Interviewer: The target is a DUF7683 domain-containing protein from Enterobacterales.

Target sequence: MIIYSVELFDKHTEMLKSEIEIPKEKVHEVSKIMGWSSDAERAFLNGIAGFNVNIEQAKSLETLLGKKFYASDLIIQISGGEVQ

Starting nanobody, numbered sequentially along the chain: QVQLQESGGGLVQPGGSLRLSCAASGFEIERSYVNWVRQAPGEGREWVSSIRGLTGFIYYADSVKGRFTIARDNVKNTLYLLMDSLKSDDTAVYYCARSGPGDFEPGAPIISWGQGTQVTVSS

Predicted starting complex, target first:
């Protein structure tokens, strides 16, 4: 099963602080926010890609997901992967 | 501070199985990107498998898909690699490694390495 998440890392320690799940049905809108090619979107859907998220993309993702998570002391990534 | 200690390597015949373990200290494996990487004699390091994040995303190199299984025990802070259907090409020193945040690609920055455990598959 493939799960998708926004991943929030502490800039200083580089340790994962928290994750926010992205529903699969929202991935197309995420792709628009991220500006992905169709190849990049497919790789993300297949759980083999991850991407850095800039502040503008983060703010758009907050609106899409209905959750506030941005802070300037975070490294923000978005990825998908298989889970057991 | 950060320590990674591999164990479970050994000599097996082709088709055999081994389970590798990596005891981690100084960080929480469930909050990190942790990896198995191997190095065959006379070759560079080859990424094998990773498990990442609280969700536990799992990734395998094509060369090991369907034969190897990565797992972790977050209570024991221990990473595992279950290796089945071993081939002579799997002969290598296997390292447990912690990487930082970054794109998924071979050679992602490794920030901590274990000492390695030898796996030898005699043909």

Designer: Every structure here, and every gain, loss or neutral result, is a computational estimate rather than a measurement.

Interviewer: What happens with the binder substitutions R31I in CDR1 and R98W in CDR3?

Designer: The mutant is predicted to bind worse. R31 lies against target L16 and hydrogen-bonds to the backbone of L16 and K17, whereas R98 only grazes the target. Isoleucine's side chain cannot hydrogen-bond, but the mutant has no reliable pose and either substitution could be responsible.

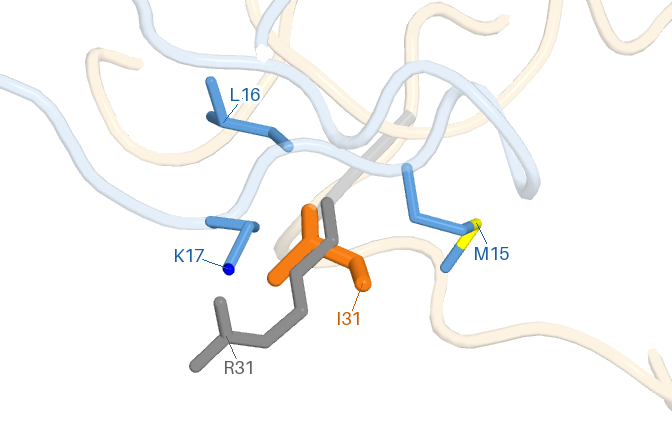
R31I overlaid on the earlier pose near target M15, L16 and K17, with the old side chain gray, the new one orange and target residues blue. Dashes in these pictures mark polar contacts in a single prediction; the description keeps to bonds found in a majority of the models.

Interviewer: And R31F alone?

Designer: It is computed to be unfavorable. The ring's placement is uncertain, but it probably cannot make up for arginine's hydrogen bonds to the target backbone.

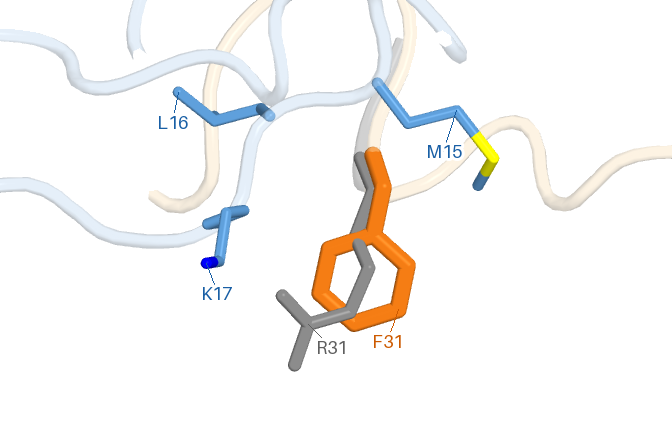
R31F beside target M15, L16 and K17.

Interviewer: What about G102P in CDR3?

Designer: The predicted effect is negative. The backbone of G102 hydrogen-bonds to target Q77. Proline lacks an amide hydrogen and restricts backbone shape, so it may disrupt that bond, though no dependable structure confirms this.

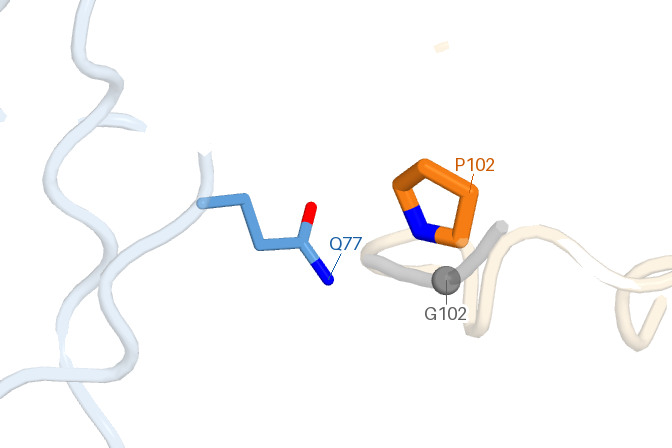
G102P with target Q77.

Interviewer: How do L54Q in CDR2 and F104L in CDR3 fare together?

Designer: They are predicted to weaken binding. L54 rests on target L16 and bonds through its backbone to E19, while F104 covers target G50. A polar glutamine or a smaller leucine could each cost nonpolar contact, but the new arrangement is unresolved.

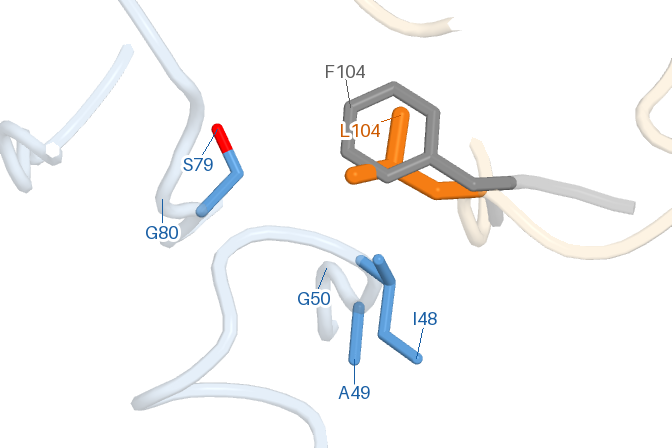
F104L among target I48, A49, G50, S79 and G80.

Interviewer: What does R52Y do in CDR2?

Designer: Predicted binding is about the same, so the starting design remains the current lead. R52 forms a salt bridge with target E7, which neutral tyrosine cannot keep. With no trustworthy pose, the contacts don't explain this tolerance.

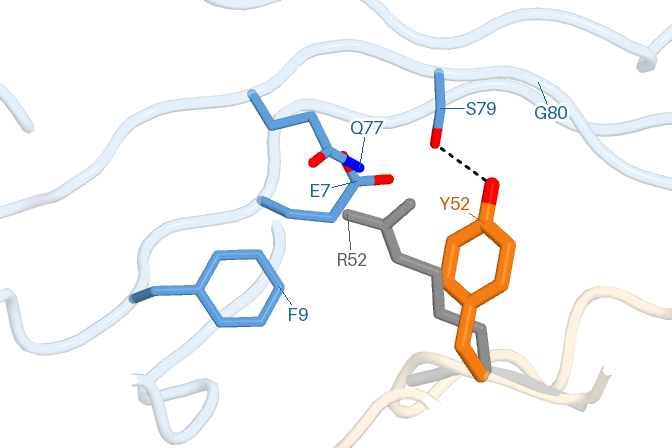
R52Y near target E7, F9, Q77, S79 and G80.

Interviewer: Suppose F57L in CDR2 is paired with R98W.

Designer: That pair is computed to be unfavorable. F57 spans target I3, S5, G80, G81 and V83, a strand surface whose glycines leave room for a flat ring. Leucine may cover it less well, although the geometry is uncertain and R98W could also contribute.

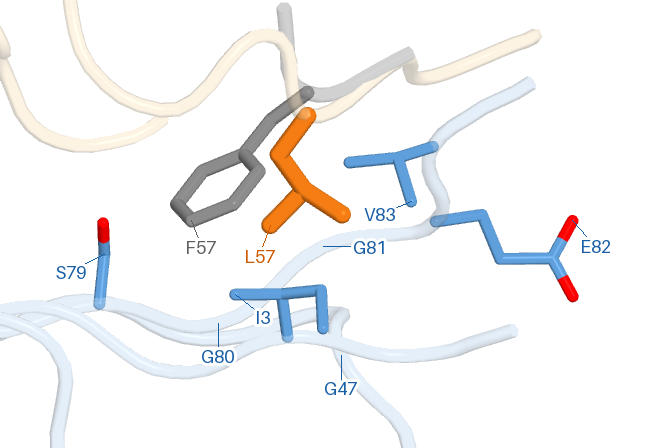
F57L overlaid on the earlier pose, with target I3, G80, G81 and V83.

Interviewer: And S32Y in CDR1?

Designer: The computed effect is neutral, and it is not kept. Serine only brushes target M15, while tyrosine presses against it and hydrogen-bonds to the target's T13 backbone. Binder R31 also gains contact with M15, but binder F27 loses it, so the changes may cancel.

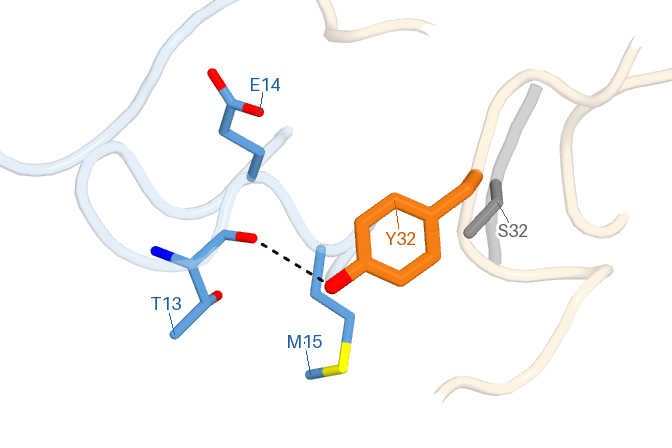
S32Y beside target T13, E14 and M15.

Interviewer: What about Y59N in CDR2 with I111Y in CDR3?

Designer: This mutant is predicted to bind worse. Y59 lies on target G81 and hydrogen-bonds to the G80 backbone, while I111 hardly reaches target E14. Asparagine may be too short to do tyrosine's job, but there is no firm pose and the two effects can't be separated.

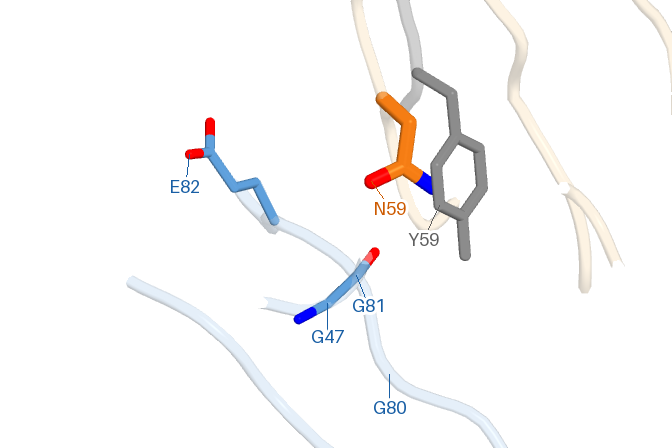
Y59N with target G47, G80, G81 and E82.

Interviewer: How about E28Y in CDR1 with G53K in CDR2?

Designer: Their predicted effect is negative. Both original residues make only glancing contact, E28 with target M15 and G53 with target L16 and E19. Lysine might crowd the loop, but the mutant cannot be placed reliably and the cause stays open.

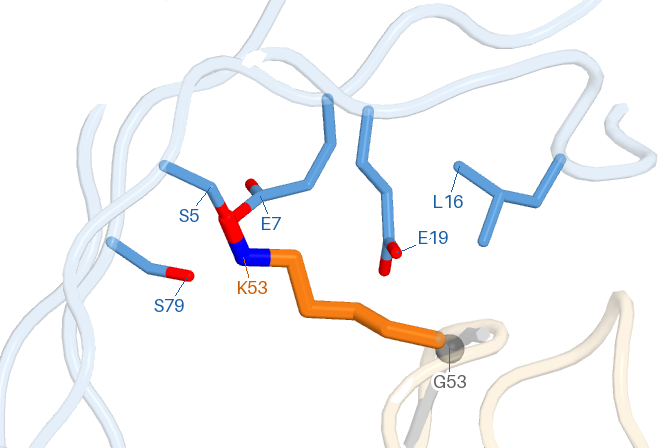
G53K near target S5, E7, L16, E19 and S79.

Interviewer: What happens with D103P in CDR3?

Designer: It is predicted to strengthen binding, and this mutant becomes the current lead. Aspartate only skims target G50, F51, N52 and Q77, whereas proline settles against the first three. Its nonpolar ring probably suits that patch better than a charge does, and it may also steady the loop.

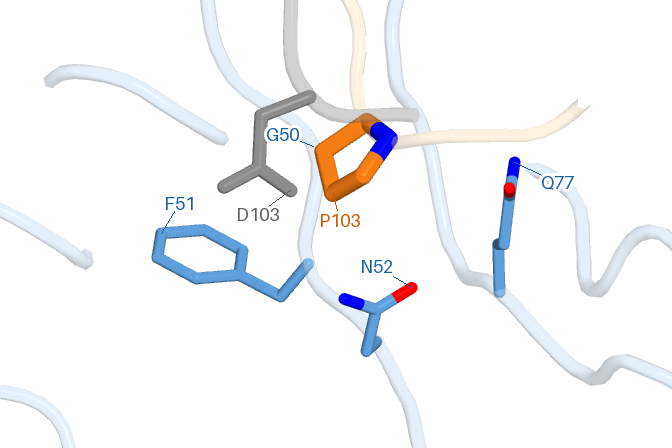
D103P with target G50, F51, N52 and Q77.

Interviewer: On that background, what does I58T do in CDR2?

Designer: It is computed to be unfavorable. Threonine keeps the main-chain hydrogen bond with target E82 but loses isoleucine's contact with target Q84, which may be the cost in this setting.

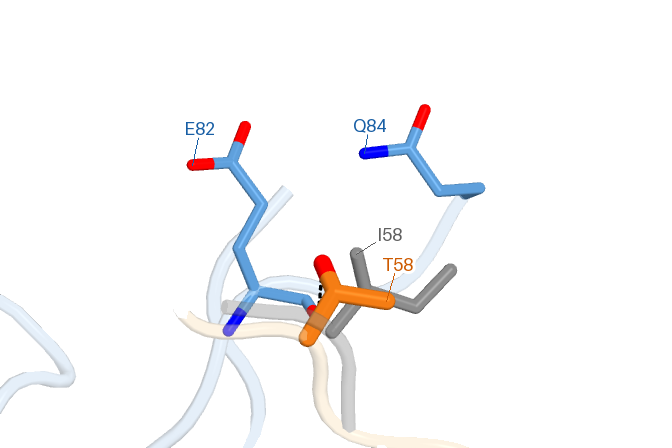
I58T beside target E82 and Q84.

Interviewer: And R31Y together with I58T?

Designer: That mutant is predicted to bind far worse, and it has no credible pose. The drop exceeds that of I58T alone, suggesting an added penalty for losing arginine's bonds to the backbone of target L16 and K17.

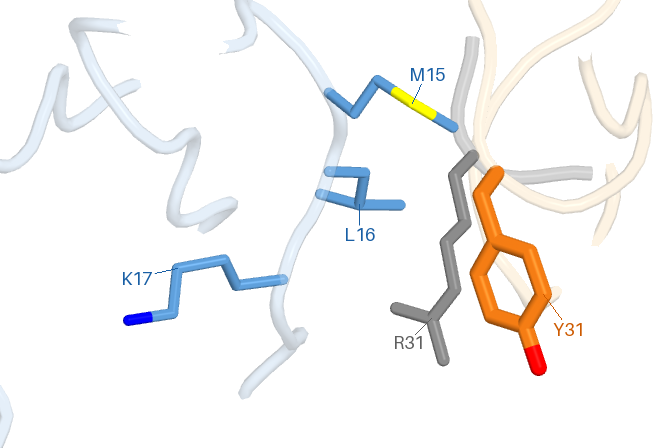
R31Y near target M15, L16 and K17.

Interviewer: What about P103Q?

Designer: The predicted effect is negative, so proline stays. Glutamine's position is unclear, but like aspartate it is polar, and it probably lacks proline's compact fit against target G50, F51 and N52. Simply removing the original charge seems insufficient to match proline.

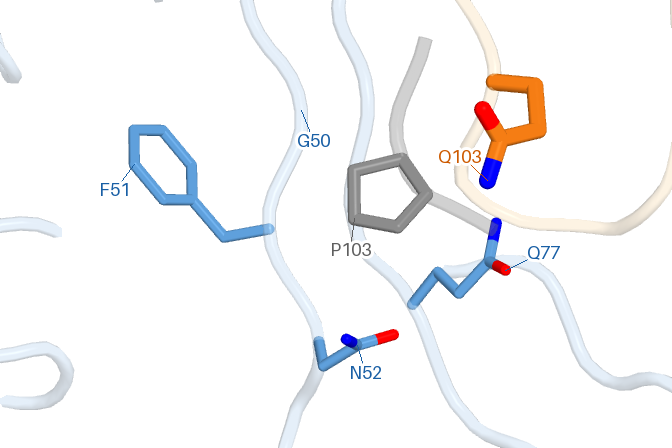
P103Q overlaid on the earlier pose, with target G50, F51, N52 and Q77.

Interviewer: How do F57N and F104W fare?

Designer: They are predicted to weaken binding greatly. In the current lead, F57 covers target I3, S5, S79, G81 and V83, while F104 just brushes target I48. Losing the broad contact of F57 is a plausible cause, but the pose is undetermined and tryptophan's bulk may matter too.

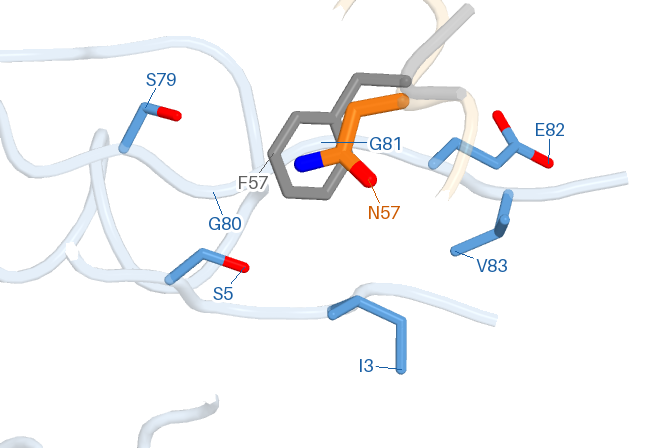
F57N among target I3, S5, S79, G81 and V83.

Interviewer: And P101L with F104E, both in CDR3?

Designer: The pair is computed to be strongly unfavorable. P101 nestles against target F9, E14 and I75. Leucine could alter that fit, and glutamate could bring a charge near nonpolar target I48. Neither idea has a reliable structure behind it.

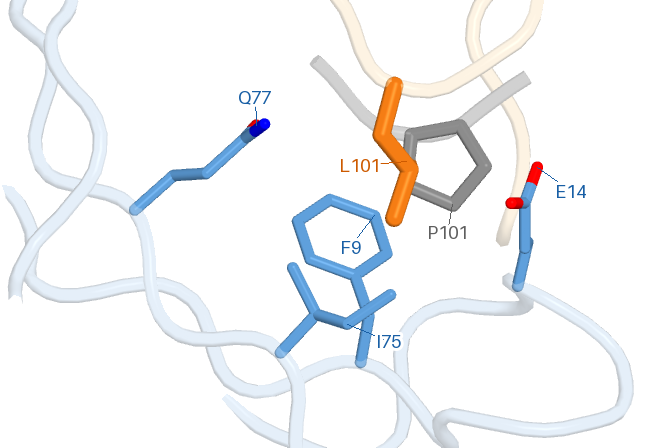
P101L with target F9, E14, I75 and Q77.

Interviewer: What about Y33I in CDR1 together with I58T?

Designer: This mutant is predicted to bind far better, and both substitutions enter the current lead. I33 keeps tyrosine's contact with target F9 but gives up its hydrogen bonds to E7 and Q77. T58 loses contact with target Q84, keeps its main-chain bond with E82 and adds a bond to that residue's backbone. Elsewhere, binder R52 switches a hydrogen bond from target S79 to Q77, and binder T55 and F104 gain contact with target V83 and I48, respectively.

Since I58T alone is computed to be unfavorable, Y33I appears to make the difference, perhaps because a smaller side chain lets its neighbors settle. Whether it helps without T58 is unknown.

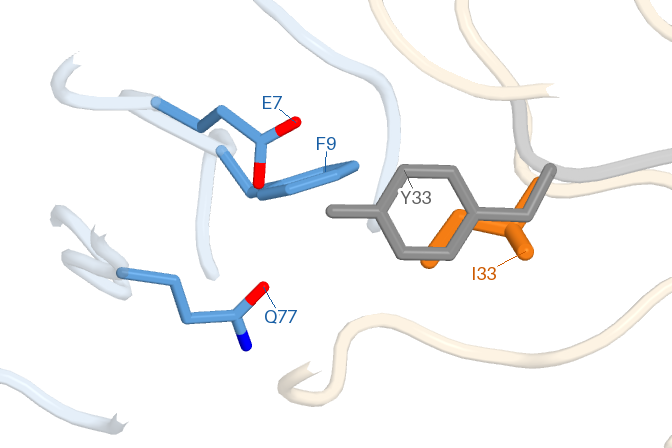
Y33I beside target E7, F9 and Q77.

Interviewer: What does R31Y do on this background?

Designer: The predicted effect is strongly negative. Tyrosine still lies against target M15 and L16 and keeps the main-chain bond with L16, but arginine's side-chain bonds to the L16 and K17 backbone disappear. Binder T55 also loses its hydrogen bonds to target E19 and its contact with V83. That suggests R31 helps hold the wider interface in place.

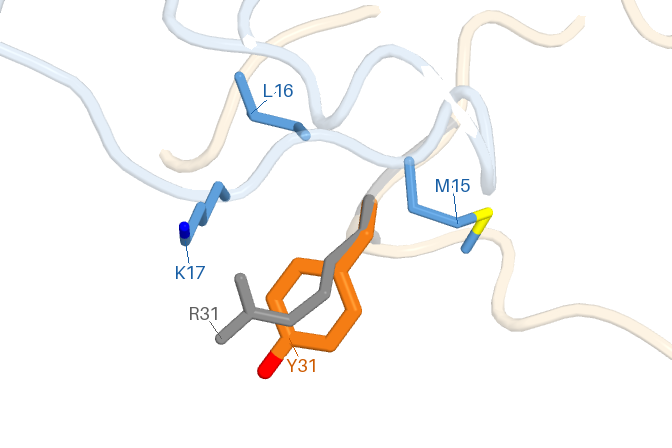
R31Y with target M15, L16 and K17.

Interviewer: Which design is best overall?

Designer: The one carrying Y33I, I58T and D103P. It is predicted to bind far better than the start, and its interface is modelled with confidence.

Its sequence: QVQLQESGGGLVQPGGSLRLSCAASGFEIERSIVNWVRQAPGEGREWVSSIRGLTGFTYYADSVKGRFTIARDNVKNTLYLLMDSLKSDDTAVYYCARSGPGPFEPGAPIISWGQGTQVTVSS

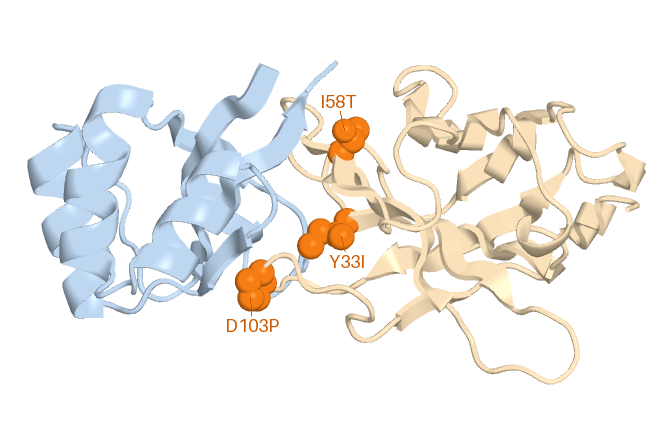
The whole final complex, with the target pale blue, the binder pale orange and side chains that differ from the start as orange spheres.

Interviewer: So what does this target want from a binder?

Designer: The predictions favor hydrogen bonds to its exposed backbone, combined with close nonpolar packing. In CDR1, that means arginine at 31 to reach the backbone of target L16 and K17, and isoleucine at 33 against target F9, at least when paired with T58.

In CDR2, the favored design sets L54 and T55 along target E19, spreads the aromatic F57 over the surface around target G81 and V83, and bonds T58 and Y59 to the backbone of target E82 and G80. R52 pairs with target E7, although tyrosine is tolerated there in the starting design.

In CDR3, the predictions favor proline at 101 against target F9 and I75, glycine at 102 for the bond to target Q77, and proline at 103 against target G50, F51 and N52.

They disfavor aromatic replacements at 31, proline at 102, and aspartate or glutamine at 103. Smaller side chains at 57 and 59 also look risky, though that evidence comes only from paired substitutions.